User: Which surface of DinB, a damage-inducible protein from the Bacteroidota/Chlorobiota group, does this antibody Fv cover?
Target, DinB: MVLVLREAWDRSNQVTIKLLEEIPEHYLSVKPSYGGRSVGAQFSHINNVRVQWLNAIDPVRYTGLILLQKDDHTYKSKIAEALRISSDRTGDLIDQSIRTDMKVKGFKNGINSFLFYLVSHDSHHRGQVITTLKSAKLNLDNKFLFDLWNSY
Starting binder, heavy-chain then light-chain variable domain: VH: QVHLVQSGAEVKKPGASVKVSCKASGYTFSRYIMHWVRQAPGQRLEWMGWILARADWTRYSQKFQDRVTITRDTSASTAYMELSSLRSEDTAVYYCALPFLTSSGTLISIWGQGTMVTVSS VL: DIVMTQSPDSLAVSLGERATINCKSSQNNLEYEIIKILVAWYQQKPGQPPKLLFYWDSTRSSGVPDRFSGSGSGTDFTLTISSLQAEDVAVYYCHQTYNDFWTFGGGTKVEIK

Folding the sequences together gives this model.
Amino acid sequence: MVLVLREAWDRSNQVTIKLLEEIPEHYLSVKPSYGGRSVGAQFSHINNVRVQWLNAIDPVRYTGLILLQKDDHTYKSKIAEALRISSDRTGDLIDQSIRTDMKVKGFKNGINSFLFYLVSHDSHHRGQVITTLKSAKLNLDNKFLFDLWNSY
Amino acid sequence: QVHLVQSGAEVKKPGASVKVSCKASGYTFSRYIMHWVRQAPGQRLEWMGWILARADWTRYSQKFQDRVTITRDTSASTAYMELSSLRSEDTAVYYCALPFLTSSGTLISIWGQGTMVTVSS
Amino acid sequence: DIVMTQSPDSLAVSLGERATINCKSSQNNLEYEIIKILVAWYQQKPGQPPKLLFYWDSTRSSGVPDRFSGSGSGTDFTLTISSLQAEDVAVYYCHQTYNDFWTFGGGTKVEIK
């Protein structure tokens, strides 16, 4: 299999979007019993970390990207659109890095390490979302959760 | 080329509303955030808000959020800014604008020509 | 809200001399430490919309003459015109653009002395 980095990244974001879309909108306000980020705030955090890094890497190219705010994280459509935008712009960085010998400004180990960081971060927070819902007895369908990995 | 063409000047009485249009061409209208900015005579530029046409998603500055409504018609590649409950201090030139990265990687700003709105009793 | 404060309000400079415009941000960062507060500079001539000069102290927009330069860090930013030309008579605005909100300074009118 010859898998381009852009395509691998796009599939990872697709998993995140599919999970978000499966969650009923009124569950976005659910928090862990111990406090912390609500379900919607977790997805917002995923987006905002992407935006922060893109801005730090190339502030001119990635200026003015949407940072999701507290009043956004109960709106599934806003979160999904922000995630699509930040994912597309991460893809632009991947495409640019191919032309710069896989280098990423300010990130010593290049595009591969940066992408593993973002994918790991996304997956970590997806796990916290699922755990938060389970703890609140608001489980998603088990077949859906198993099938989610077929996106890869 | 990327162009933003605004509707013509308007004269309004206090308490009325005004709706300014901004027709876009030369880029994928639905994909870019478009900003609205105004400038009263001799005064600073004031940001009013933005719209992302694809999602019909708007954000407004706190100053204007109770009086401004930004909308779009994606099939016409046109955004609209409506300001209600007009006062004399709303007399200003109103602009639509966006930052745009050219294919060469140069960042430019694209501004409409401006729409003068005069509010007089 | 971030406030951008420019000084001076107006500036008269002899042709060929240096013009210096200052801009100060009321805040360094909001929620996100890694996102830098960076200033764009705009030039506006009478009856025209603003024109972007450059985003940063070092990144110049296409077609902007070398006599225009920017510098700054933290909350303090400067636009310098090293040798004022007749076509540089305009109002200059600093502009915060690090996120999707736009904030402008009050403007500085530059004239030939």

Reply: It covers a mostly greasy loop, target P59 to Q69, and the helices on either side: V51 to A56 on one, D72 to E81 on the other. The heavy-chain lies over I66, L68 and the second helix, where W57 packs broadly, R54 pairs with E81, and R59 pairs with D72. The light-chain lies over the first helix and the near part of the loop. Residues are numbered straight along each chain. Nobody has measured binding here: the structures and the effects alike come out of a prediction model.

User: Take the starting design as the baseline. Heavy-chain L101 packs on target R61, and light-chain N99 only grazes G64, L65 and L67. Will L101Y plus N99Y let the binder engage the target more strongly, by prediction?

Reply: Yes, more strongly, so this mutant becomes the baseline. Light-chain Y99 now packs on target V51, Q52, N55 and L67, and its backbone hydrogen-bonds with that of G64. Heavy-chain Y101 packs on V60. A likely reason is that the larger aromatic side chains cover more of the surface, though the two replacements are not separated.

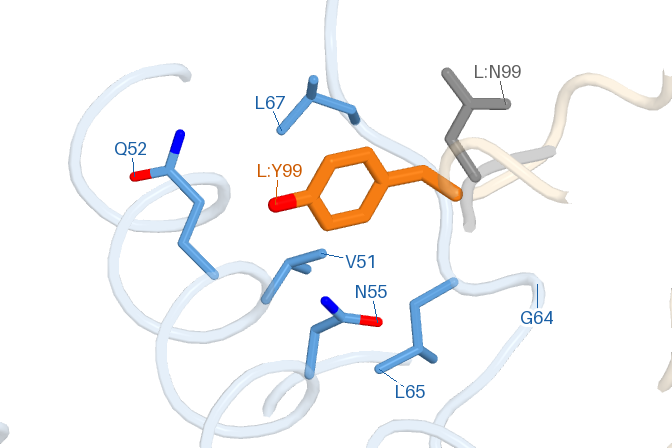
Light-chain N99Y near target V51, Q52, N55, G64, L65 and L67, with the old side chain in gray, the new one in orange and the target in blue. Only one of the repeated predictions is pictured each time, with dashes for its possible hydrogen bonds; the description keeps to bonds found in a majority of the models.

User: Next, heavy-chain W57Y with light-chain L38F. W57 packs on target I66, L68, K78, E81 and A82; L38 packs on P59 and V60. What verdict would you give the pair for predicted binding?

Reply: Unfavourable; predicted binding goes down, by a large margin, and the baseline stays. Y57 is left with only a slight contact with target I85, while F38 keeps P59. The whole pose shifts, and heavy-chain I33 and W50 both lose I66. Tyrosine is smaller and more polar than tryptophan, which may be why it cannot hold that patch, but L38F could contribute.

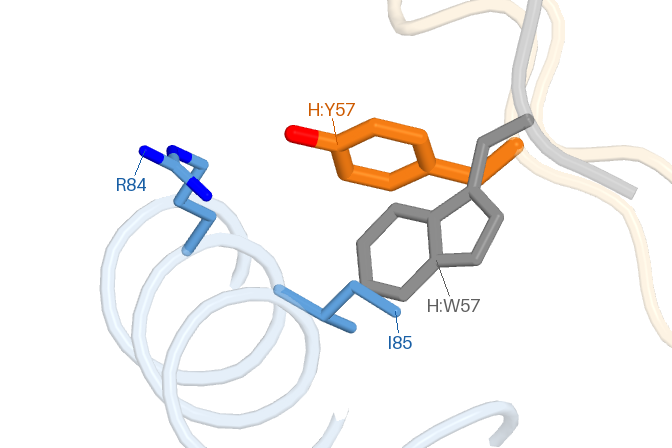
Heavy-chain W57Y near target R84 and I85, with the old binder laid onto the new pose.

User: Good or bad for predicted binding: heavy-chain R59K with T102V? R59 hydrogen-bonds through its side chain to the backbone of target L67 and forms a salt bridge with D72. T102 makes slight contact with R89.

Reply: Bad, according to the model; the baseline is kept. K59 still pairs with target D72 but loses the bond to L67, while V102 packs on V60. Lysine keeps the positive charge but has fewer hydrogen-bonding groups than arginine, a plausible cause of the loss.

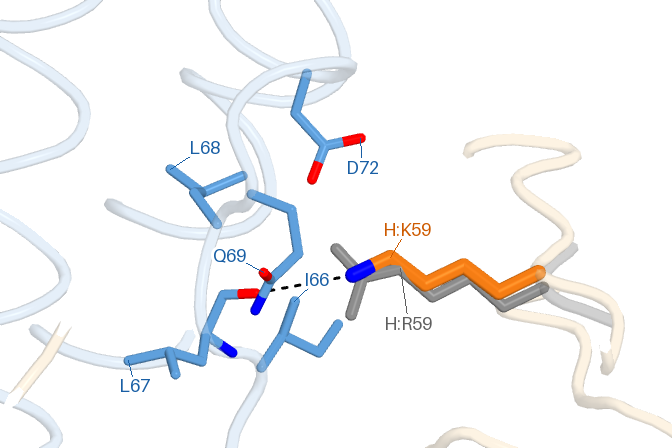
Heavy-chain R59K near target I66, L67, L68, Q69 and D72.

User: Is the mutant with heavy-chain W57Y and light-chain Y32T predicted to strengthen or weaken binding to the target? W57 has the same broad packing as before, and Y32 packs on target Q52.

Reply: Predicted to weaken it, and severely; the baseline is unchanged. The model no longer places this binder with confidence, so there are no new contacts to read. Both replacements give up side-chain bulk, which probably costs packing, but the shares cannot be divided.

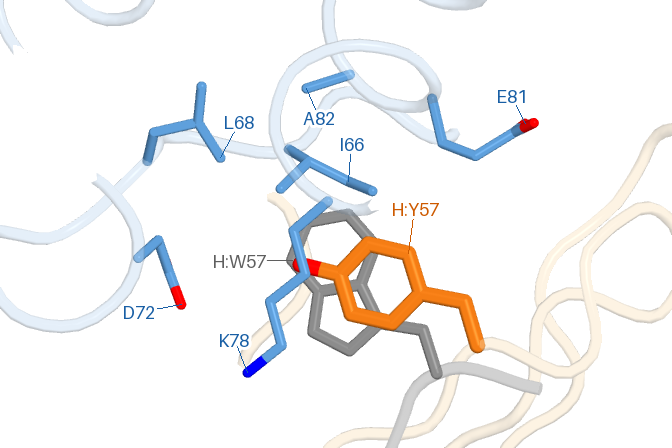
Heavy-chain W57Y near target I66, L68, D72, K78, E81 and A82.

User: Heavy-chain R31 forms a salt bridge with target D88. Light-chain D100 shares a backbone-to-backbone hydrogen bond with L65, packs on I66, and bonds through its side chain to the backbone of L67. Is the predicted interaction likely to be reinforced by R31H with D100W?

Reply: No, likely undermined, and by a lot, so the baseline stands. No reliable placement comes back for either new residue. Tryptophan is far bulkier than aspartate and carries no charge, so it may not fit D100's place; the loss of R31 may matter too.

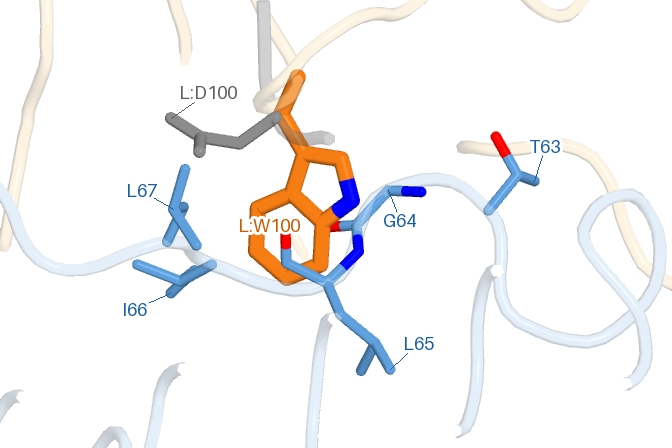
Light-chain D100W near target T63, G64, L65, I66 and L67, with the mutant laid onto the earlier design's pose.

User: If we swap in light-chain L38F and D100L, is the binder predicted to hold onto the target any differently? L38 packs on target P59 and V60, and D100 has the three contacts just described.

Reply: Yes, it is predicted to lose hold, again by a wide margin. The baseline remains, and the mutant's pose is too uncertain to give contacts. Leucine's side chain cannot hydrogen-bond to the backbone of L67 as aspartate's does, which could explain part of the fall.

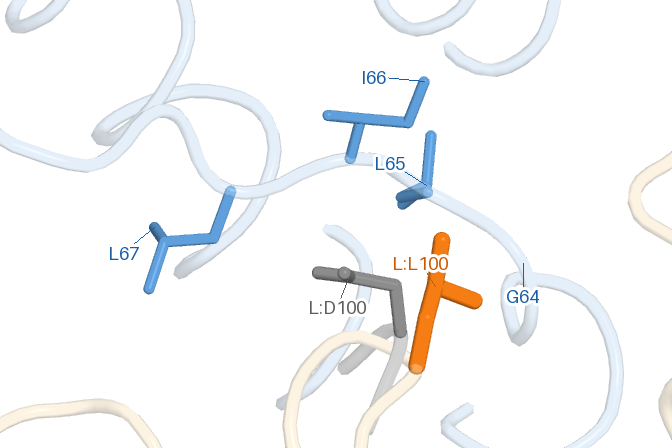
Light-chain D100L near target G64, L65, I66 and L67.

User: Will heavy-chain W57E with light-chain L38I let the binder engage the target more strongly, by prediction? W57 still covers target I66, L68, K78, E81 and A82, and L38 still packs on P59 and V60.

Reply: No, much less strongly by prediction, and the baseline is retained. The model cannot settle on a pose. Glutamate brings a negative charge to a spot beside target E81, itself negative, and to greasy I66 and L68, so a clash of character is likely. L38I is the milder change, but it is not tested alone.

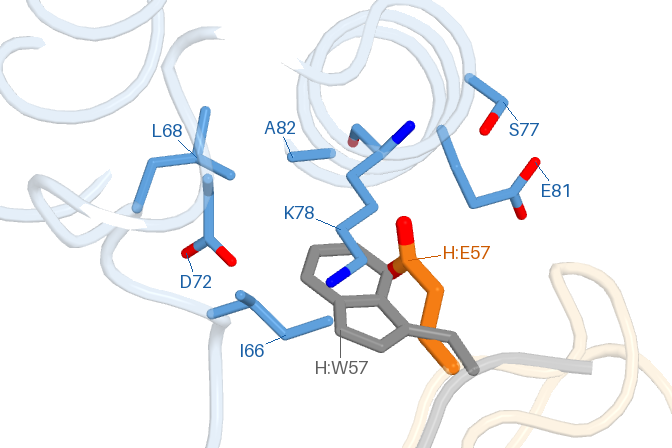
Heavy-chain W57E near target I66, L68, D72, S77, K78, E81 and A82, with the mutant laid onto the earlier design's pose.

User: What verdict would you give light-chain Y99V with D100W for predicted binding? Y99 packs on target V51, Q52, N55 and L67 and has its backbone bond with G64; D100 is as before.

Reply: Unfavourable; predicted binding goes down sharply, and the baseline holds. Once more there is no trustworthy placement. Valine is much smaller than tyrosine and has no aromatic ring, so lost packing is a fair guess, but D100W changes the neighbouring residue at the same time.

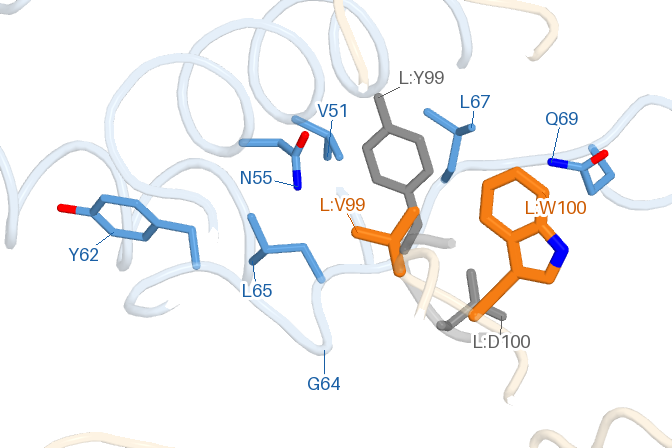
Light-chain Y99V and D100W near target V51, N55, Y62, G64, L65, L67 and Q69.

User: Good or bad for predicted binding: light-chain Y32F with F101L? Y32 packs on target Q52, and F101 packs on Q69.

Reply: Good, the model says, and this mutant becomes the baseline. The contacts do not show why: F32 has no steady partner on the target, and L101 only grazes Q69. Heavy-chain R59 picks up packing on Q69, while light-chain T97 loses a hydrogen bond to T63.

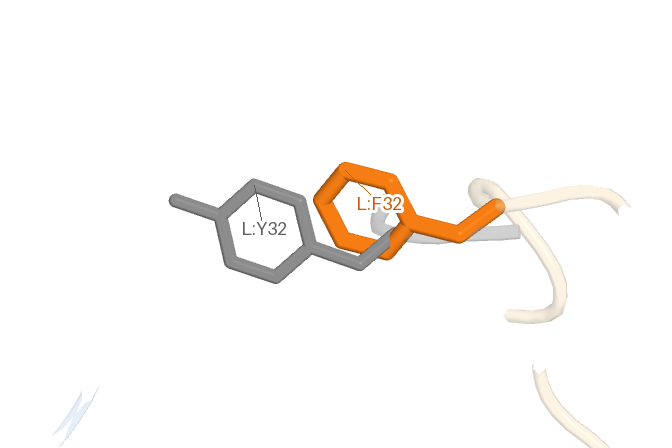
Light-chain Y32F, with the old binder laid onto the new pose and no target residue close enough to be drawn.

User: Is the mutant with heavy-chain L52F and light-chain D57Q predicted to strengthen or weaken binding to the target? L52 packs on target E81, and D57 makes slight contact with V60.

Reply: Predicted to weaken it, by a large amount, so the baseline stays. Yet F52 still packs on target E81 and adds I85. Q57 has no steady contact, light-chain W56 gains P59, and heavy-chain W57 loses E81. These modest exchanges do not account for so large a drop.

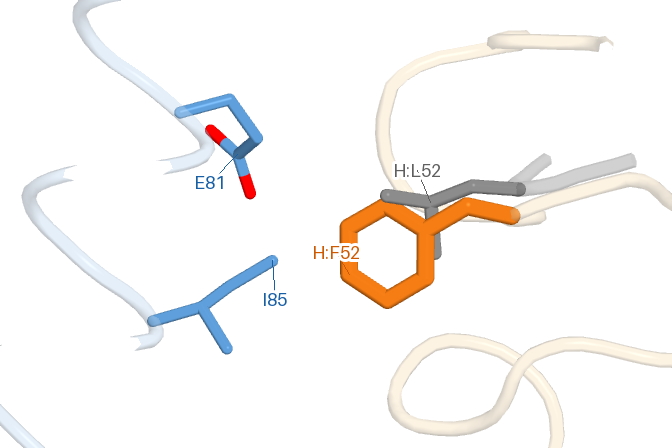
Heavy-chain L52F near target E81 and I85.

User: Heavy-chain Y101 now packs on target V60 and R61, and light-chain D100 keeps its bonds to L65 and L67 and its packing on I66. Is the predicted interaction likely to be reinforced by Y101P with D100N?

Reply: No, likely undermined, though less drastically than with the other D100 mutants. The baseline is kept. N100 bonds through its side chain to the backbone of target L65 and packs on G64, but gives up I66 and L67. P101 only grazes R61. Asparagine is close to aspartate in size but lacks its charge, which may be part of the cost.

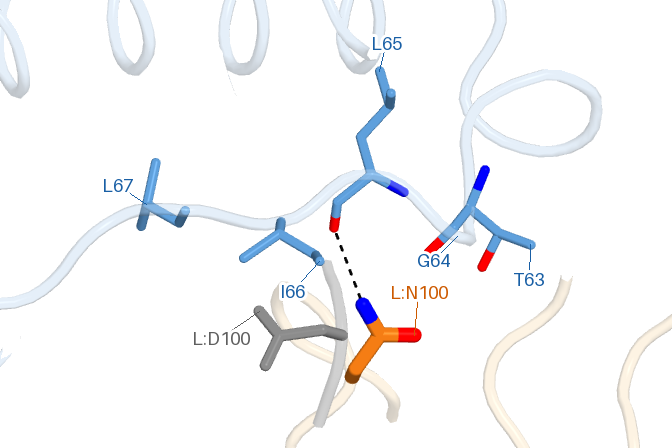
Light-chain D100N near target T63, G64, L65, I66 and L67.

User: If we swap in heavy-chain A55L and light-chain I34F, is the binder predicted to hold onto the target any differently? A55 packs on target E81, and I34 packs on W53 and A56.

Reply: Yes, it is predicted to hold on better, and this mutant becomes the baseline. Both new residues keep the same target partners. Light-chain F32 gains Q52 and T59 gains V60, while heavy-chain W57 lets go of E81 and A82. Larger nonpolar side chains probably fill more space against the same neighbours, though the pair is not split.

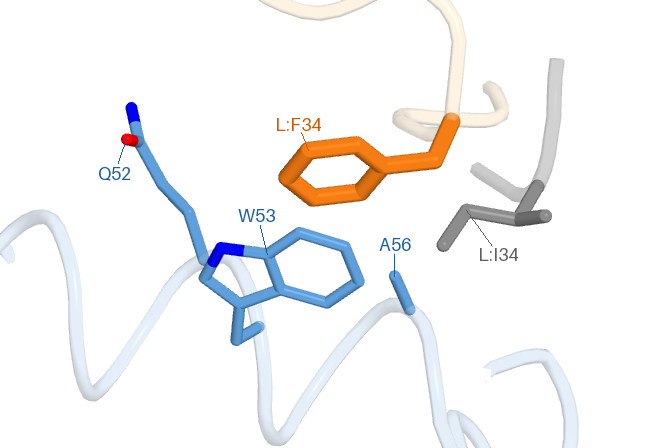
Light-chain I34F near target Q52, W53 and A56.

User: Will heavy-chain F100H with light-chain D100W let the binder engage the target more strongly, by prediction? F100 only brushes target T63; D100 has its usual contacts with L65, I66 and L67.

Reply: No, far less strongly by prediction, and the baseline stays. This time W100 is placed: it packs on target L65, I66 and L67 and bonds through its side chain to the backbone of L67, but the backbone bond with L65 is gone. H100 still brushes T63. The pose shifts, and heavy-chain W50 loses I66 while R59 loses its bond to L67. Tryptophan's bulk may be what forces the shift.

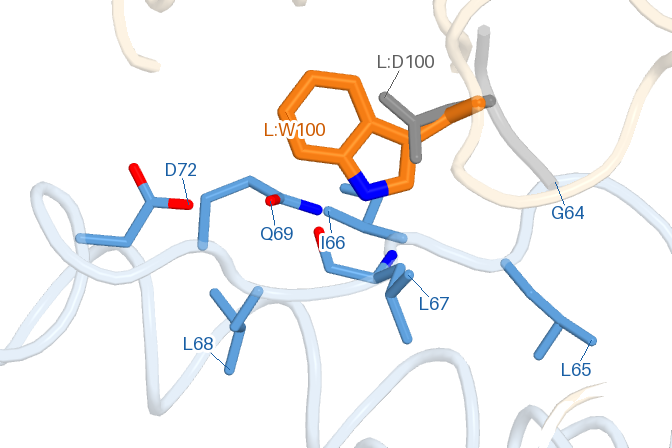
Light-chain D100W near target G64, L65, I66, L67, L68, Q69 and D72.

User: What verdict would you give light-chain F32W with F34M for predicted binding? F32 packs on target Q52, and F34 packs on W53 and A56.

Reply: Neutral; predicted binding is flat, and the baseline is left in place. W32 has no steady contact, while M34 packs on target Q52 and W53 but drops A56. Methionine is also sizeable and nonpolar, which may be why it serves about as well.

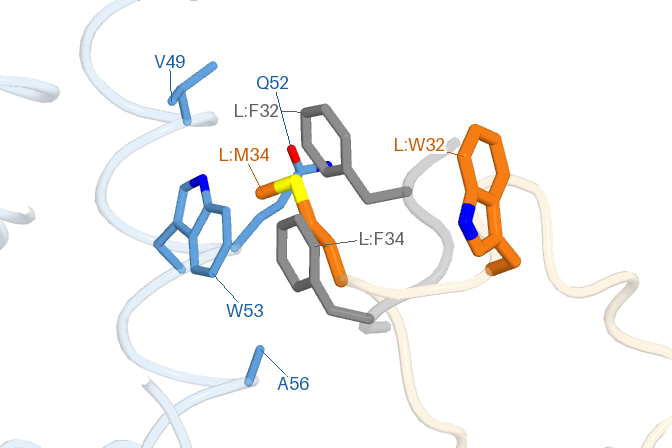
Light-chain F34M and F32W near target V49, Q52, W53 and A56.

User: Good or bad for predicted binding: light-chain L38A with Y55I? L38 packs on target P59. Y55 packs on V60 and T63 and hydrogen-bonds to T63.

Reply: Neither good nor bad in the model's view, so the baseline stays. A38 still packs on target P59, and I55 keeps V60 but loses T63. Both remain nonpolar against a nonpolar edge, which may be enough there.

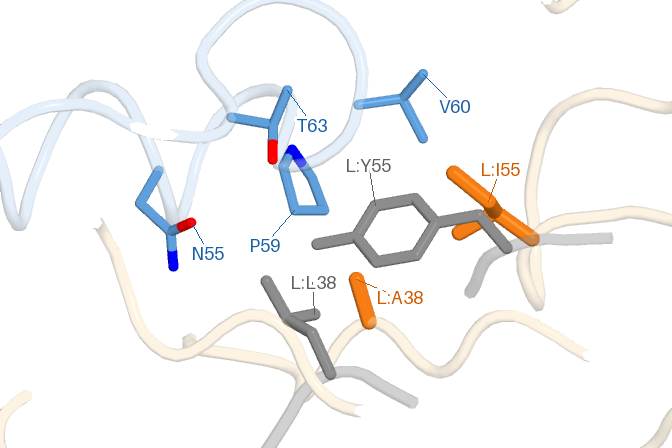
Light-chain Y55I and L38A near target N55, P59, V60 and T63.

User: Which design stands as the overall best, and how does it compare with the start?

Reply: It is the mutant that brought in heavy-chain A55L and light-chain I34F, on top of heavy-chain L101Y and light-chain N99Y, Y32F and F101L. It is predicted to bind far better than the start, with a confidently modelled interface.
Final binder, heavy-chain then light-chain variable domain: VH: QVHLVQSGAEVKKPGASVKVSCKASGYTFSRYIMHWVRQAPGQRLEWMGWILARLDWTRYSQKFQDRVTITRDTSASTAYMELSSLRSEDTAVYYCALPFYTSSGTLISIWGQGTMVTVSS VL: DIVMTQSPDSLAVSLGERATINCKSSQNNLEFEFIKILVAWYQQKPGQPPKLLFYWDSTRSSGVPDRFSGSGSGTDFTLTISSLQAEDVAVYYCHQTYYDLWTFGGGTKVEIK

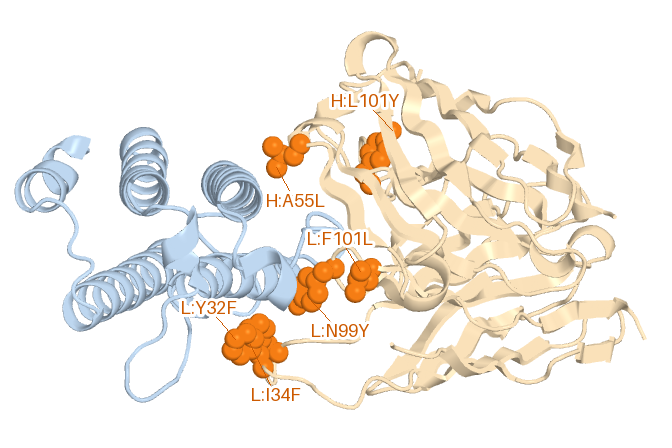
The whole final complex, with the target in pale blue, the binder in pale orange and the side chains that differ from the start as orange spheres.

User: So what does this target want from a binder?

Reply: The predictions favor a large aromatic at heavy-chain W57, over target I66, L68 and K78. Tyrosine and glutamate there both come with heavy predicted losses, though always beside a second replacement. They favor arginine at heavy-chain R59, reaching both D72 and the backbone of L67; lysine keeps only the first, in a mutant that also changes T102.

On the light-chain, they favor a small, acidic residue at D100, against target L65 to L67. Tryptophan, leucine and asparagine all accompany losses, asparagine the smallest, and none is tried alone. Beside it, tyrosine at Y99 suits V51, Q52, N55 and L67. Facing W53, position 34 takes a sizeable nonpolar side chain, phenylalanine or methionine.

The edge near P59 and V60 looks forgiving: L38A and Y55I together change little. Heavy-chain L52F is best avoided for now, with the doubt that D57Q came with it. Heavy-chain I33 and W50 on I66, and R54 paired with E81, are never replaced, so their worth is inferred from contacts alone.